Shaping a minibinder against a Sulfobacillus DUF5666 protein

A tryptophan lies on a beta strand of our target, a DUF5666 domain-containing protein from Sulfobacillus, with a tyrosine, a methionine and a loop histidine sharing the site. A helical minibinder of 91 residues lays its third and fourth helices across this surface.

Target sequence: MKQKFSMSRRTAGWLMALLVAFVVVHYAYQKTPSALTRAVTGQPAIQVALRGEITNLNANTVALTLEDPHGDLTTLSRTVQLTDHTQYVMPGEPPLTGASGLKYLQKGYRVFVKGQGTADNQVIAQVIHVSFPPINGMVSALSPSLLTVKVPNQPQLANIALTSHTAIYVPEGDWSKLQVGAPVRVWVIPTTNGNTSGLTALSVMVLSPAKTSATSLKP

Starting binder: SEEDEEFLEYLFEGDYPPEFKKILKEFKKMIRKLLKEVRKVKSEEEKDELFEEFVEEFQEFLRKHEKELDEEDIEVLFTIYVNVYYFVFMQ

Every structure and outcome here is a prediction, and nothing has been measured. Each step mutates the running best and is compared with it. Mutations are always in the binder. Residues numbered above 91 belong to the target, and lower numbers are the binder's unless marked otherwise.

Problem: Y86, on helix 4, touches target P91, S131 and I189. What does Y86F do?

Solution: Computed binding holds level. The binder shifts, and the ring meets F112, H129, I189 and L202, so the hydroxyl seems dispensable. The running best stays, as it does after any tie or loss.

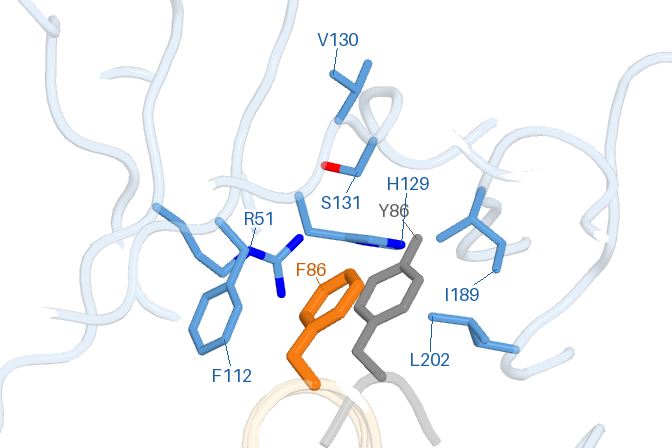
Y86F, with the old side chain gray, the new one orange, and target residues including F112, H129 and I189 blue. In every panel, a dashed line is a polar contact in that particular model; a bond that most other predictions lack is treated as absent in the text.

Problem: R63, on helix 3, has no stable target partner. Does R63T matter?

Solution: The prediction hardly changes. Threonine also stays out of contact, which probably explains the tolerance.

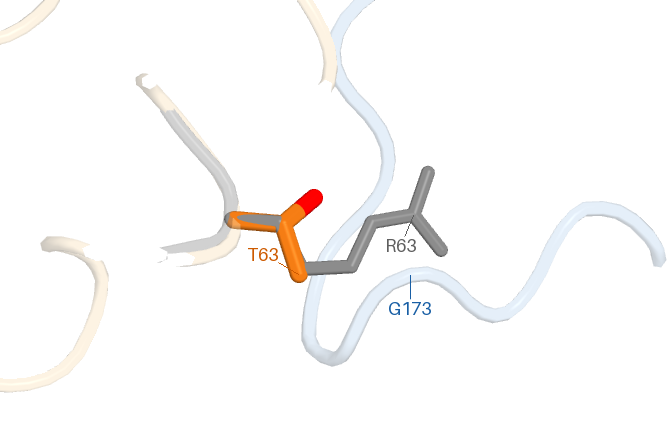
R63T with target G173.

Problem: E3, on helix 1, forms a salt bridge with K114, while E75, on helix 4, rests against M205. What follows from E3R+E75R?

Solution: Computed binding goes down sharply, and the binder cannot be placed reliably. Either charge reversal could be responsible.

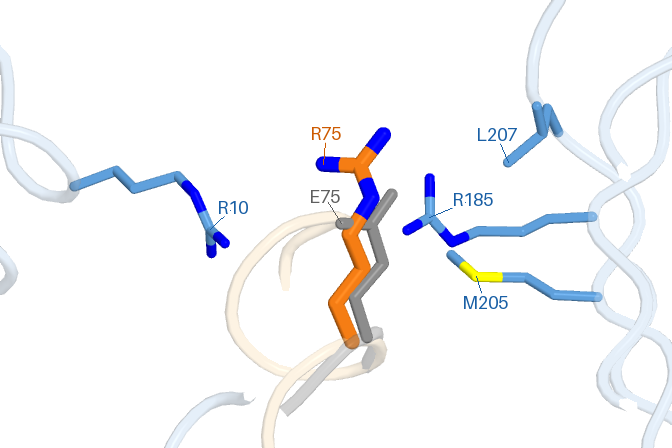
E75R with target R185, M205 and L207.

Problem: E66, on helix 3, hydrogen-bonds to Y169 and the E172 backbone; D73 has no regular partner. What about E66H+D73A?

Solution: The modelled interface is about as good as before. Histidine touches E172 without those bonds, suggesting they are expendable, and alanine remains unengaged.

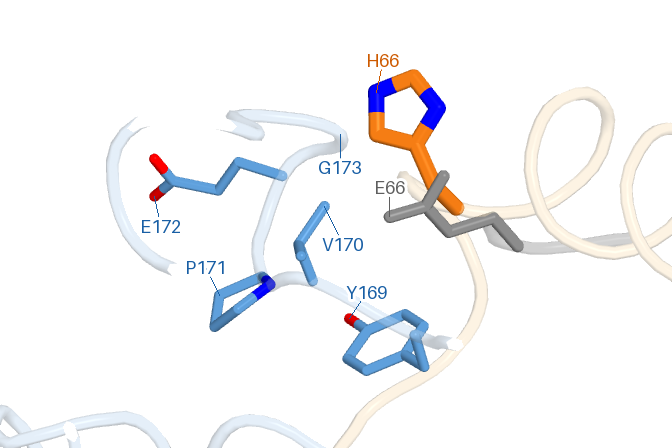
E66H with target Y169 and E172.

Problem: E3 pairs with K114, and Y85, on helix 4, covers I189 and L202. How does E3D+Y85G fare?

Solution: It is predicted to bind worse. Neither replacement keeps its contacts. Glycine may also loosen the helix, but the two effects cannot be separated.

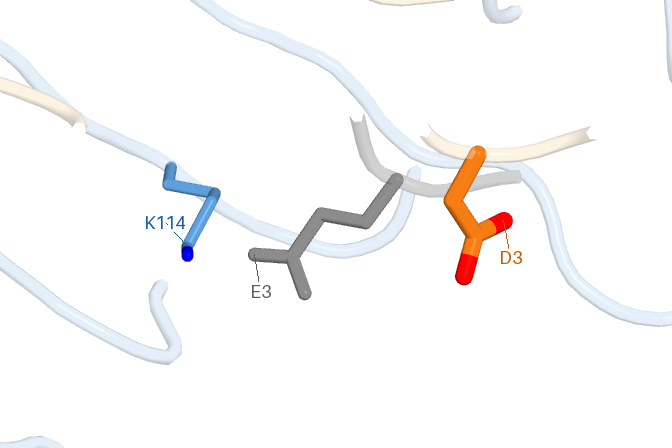
E3D with target K114.

Problem: Y81, on helix 4, hydrogen-bonds to the H165 backbone and touches A167 and S203. What happens with Y81V?

Solution: The modelled interface deteriorates. Valine seems too short to reach the target, and the shifted binder also loses hydrogen bonds to S164 and Y169.

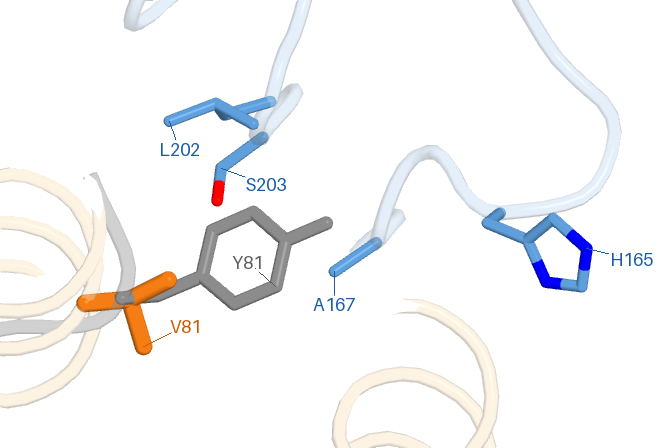
Y81V with target H165, A167 and S203.

Problem: E72, on helix 4, makes no lasting contact. What does E72D change?

Solution: Computed binding is essentially unchanged. Aspartate keeps the charge and merely grazes T215, so little seems at stake.

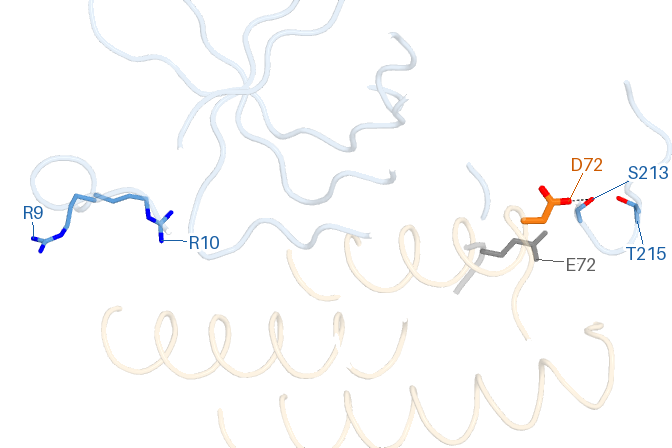
E72D with target S213 and T215.

Problem: N83, on helix 4, hydrogen-bonds to target R51. What comes of lengthening it with N83Q?

Solution: The mutation is expected to be neutral. The bond disappears, though new contacts of E75 with R185 and Y85 with H165 may compensate.

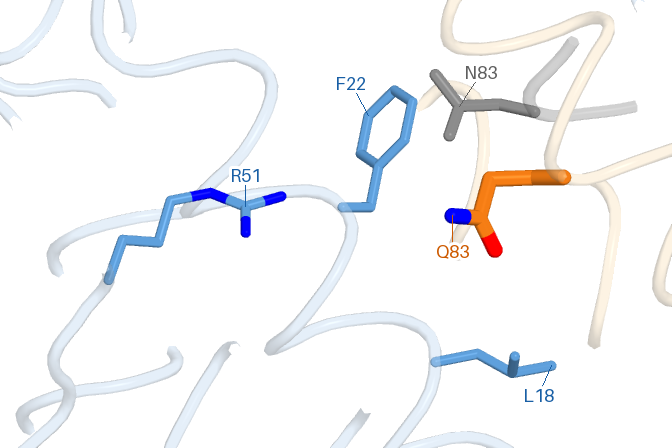
N83Q with target L18, F22 and R51.

Problem: E71, on helix 4, lies against M205 and hydrogen-bonds to the S208 backbone. How does E71K do?

Solution: It is predicted to bind far worse, with no trustworthy arrangement of the complex. A plausible cause is that lysine's side chain cannot accept a backbone hydrogen bond as glutamate's can.

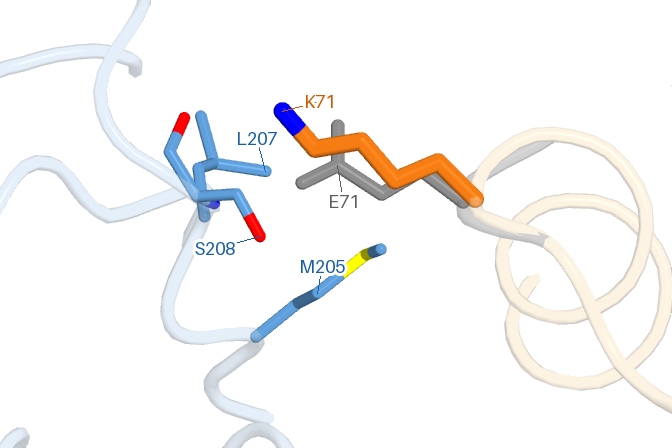
E71K with target M205, L207 and S208.

Problem: F78, on helix 4, sits among Y169, W187, S203 and M205. What does the larger ring of F78W bring?

Solution: The modelled interface deteriorates severely, and the binder's position becomes uncertain. The space probably fits phenylalanine too closely to admit tryptophan.

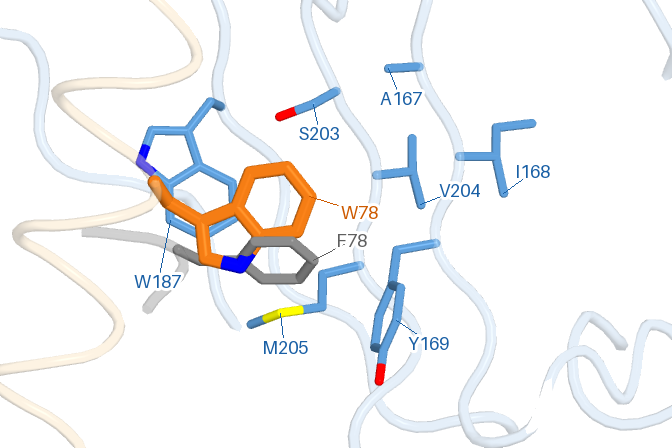
F78W with target Y169, W187 and M205.

Problem: Q59, on helix 3, touches A167 and hydrogen-bonds to the I168 backbone. What is the effect of Q59N?

Solution: Computed binding goes down. Asparagine only brushes I168, apparently lacking the reach for that bond, and nearby contacts with A167 and Y169 fall away.

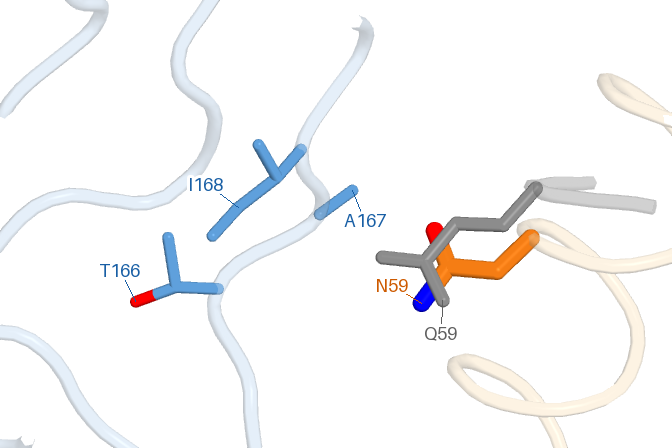
Q59N with target A167 and I168.

Problem: E66 bonds to Y169 and the E172 backbone, while V76, on helix 4, has no consistent partner. What does E66N+V76I give?

Solution: The modelled interface improves, and both mutations enter the running best. Asparagine touches E172, isoleucine reaches target W14 and H70, and F78 gains A167 and I168. Added nonpolar contact may be the reason, but neither mutation can be credited alone.

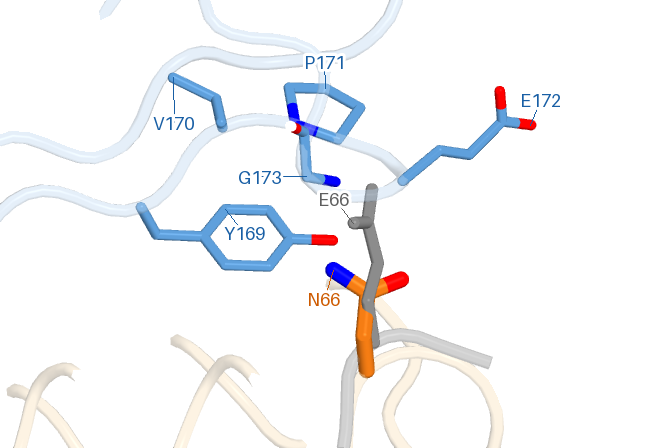
E66N with target Y169, E172 and G173.

Problem: E6, on helix 1, skims target Q47, and I74, on helix 4, nestles against Y169 and M205. Where does E6F+I74K lead?

Solution: The pair is expected to hurt greatly, and no dependable complex emerges. Putting a charge in isoleucine's nonpolar niche is a likely cause, although E6F may contribute.

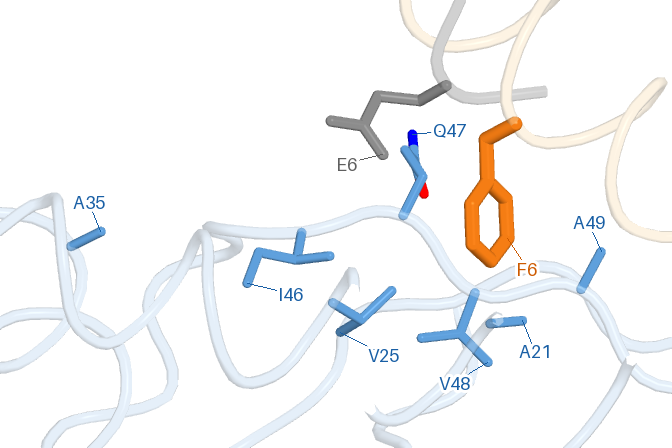
E6F with target I46, Q47 and A49.

Problem: E3 now has no stable partner, and L69, in a loop, just reaches Y169. What about E3D+L69I?

Solution: Predicted binding stays much the same. So do the contacts, as seems reasonable for conservative changes at the margin.

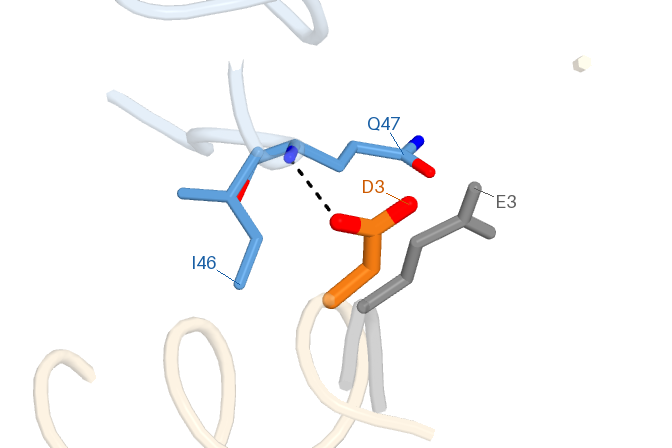
E3D with target I46 and Q47.

Problem: Y86 now leans on H129, S131 and I189. What happens when Y86E puts a charge there?

Solution: Computed binding barely moves. Glutamate forms a salt bridge with target R51, and N66 gains backbone hydrogen bonds, perhaps offsetting the lost ring.

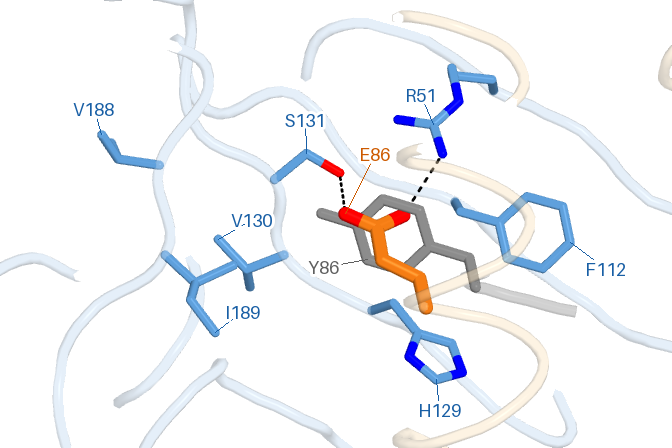
Y86E with target R51, H129 and I189.

Problem: Y16, in a loop, grazes target W14; E75 touches M205 and now forms a salt bridge with R185. How does Y16F+E75R fare?

Solution: It is predicted to bind much worse. Phenylalanine brushes target H70, and arginine pairs with target D72 but sits near the positive R185. Repulsion would fit both steps containing E75R, though neither isolates it.

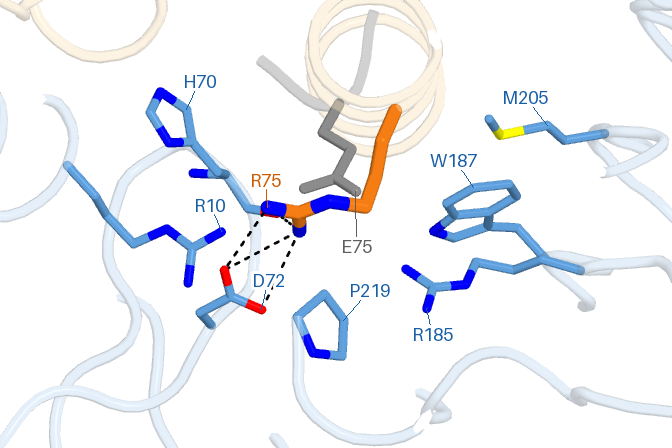
E75R with target D72, R185 and M205.

Problem: V55, on helix 3, contacts H165. What does the similarly shaped threonine of V55T do?

Solution: The mutation is expected to hurt. Threonine touches H165 and A167, but the binder shifts and E52 loses its hydrogen bond to S164. A hydroxyl may be costly to bury here.

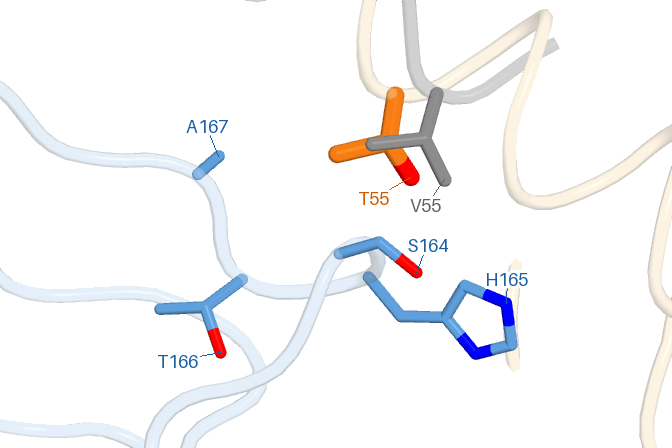
V55T with target S164, H165 and A167.

Problem: Y81 bonds to the H165 backbone and rests on A167. What results from Y81K?

Solution: Computed binding goes up, and the mutation joins the running best. Lysine keeps those contacts and adds a hydrogen bond to the L202 backbone. Taken with valine's result, this suggests that reach and a hydrogen-bond donor matter more than a ring.

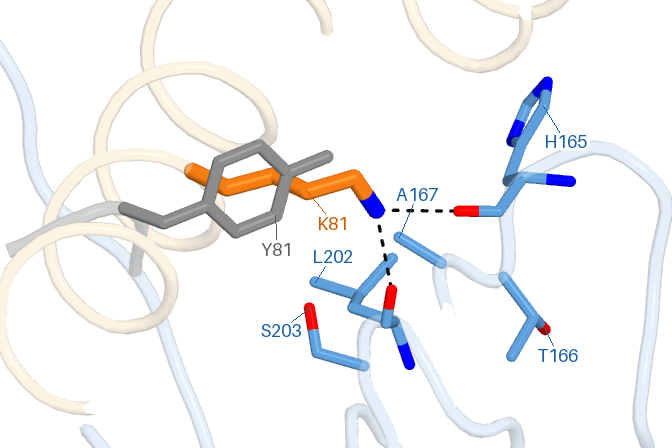
Y81K with target H165, A167 and L202.

The overall best carries E66N+V76I+Y81K and is predicted to bind far better than the start, with a confidently modelled interface.

Final binder: SEEDEEFLEYLFEGDYPPEFKKILKEFKKMIRKLLKEVRKVKSEEEKDELFEEFVEEFQEFLRKHNKELDEEDIEILFTIKVNVYYFVFMQ

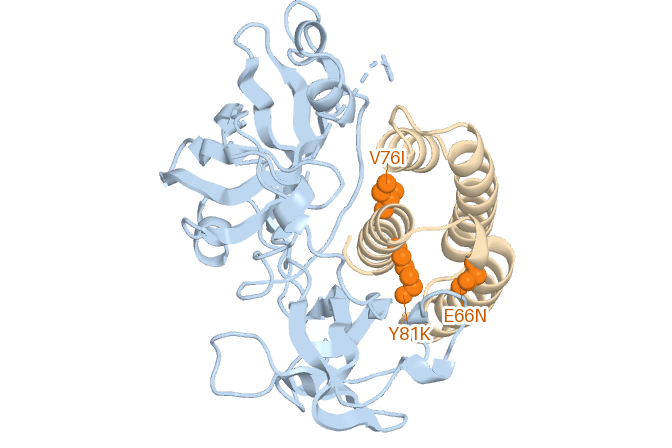
The final complex, target pale blue and binder pale orange, with the side chains from E66N+V76I+Y81K as orange spheres.

What, then, does this target want? The predictions favor a nonpolar center on helix 4, with I74 and F78 against Y169 and M205, and V82 and Y85 extending over W187, I189 and L202. They favor glutamates at 71 and 75, facing S208 and R185, and a long donor at 81 that reaches the target backbone. On helix 3 they prefer nonpolar V55 and the reach of Q59, while N66 is favored together with I76 on helix 4. Positions 63, 72, 83 and 86 tolerate the changes tried.

The predictions argue against lysine at 71, a larger ring at 78, threonine at 55, and short side chains at 59 or 81. With less certainty, since the evidence comes from paired mutations, they also disfavor positive charge at 74 or 75 and glycine at 85.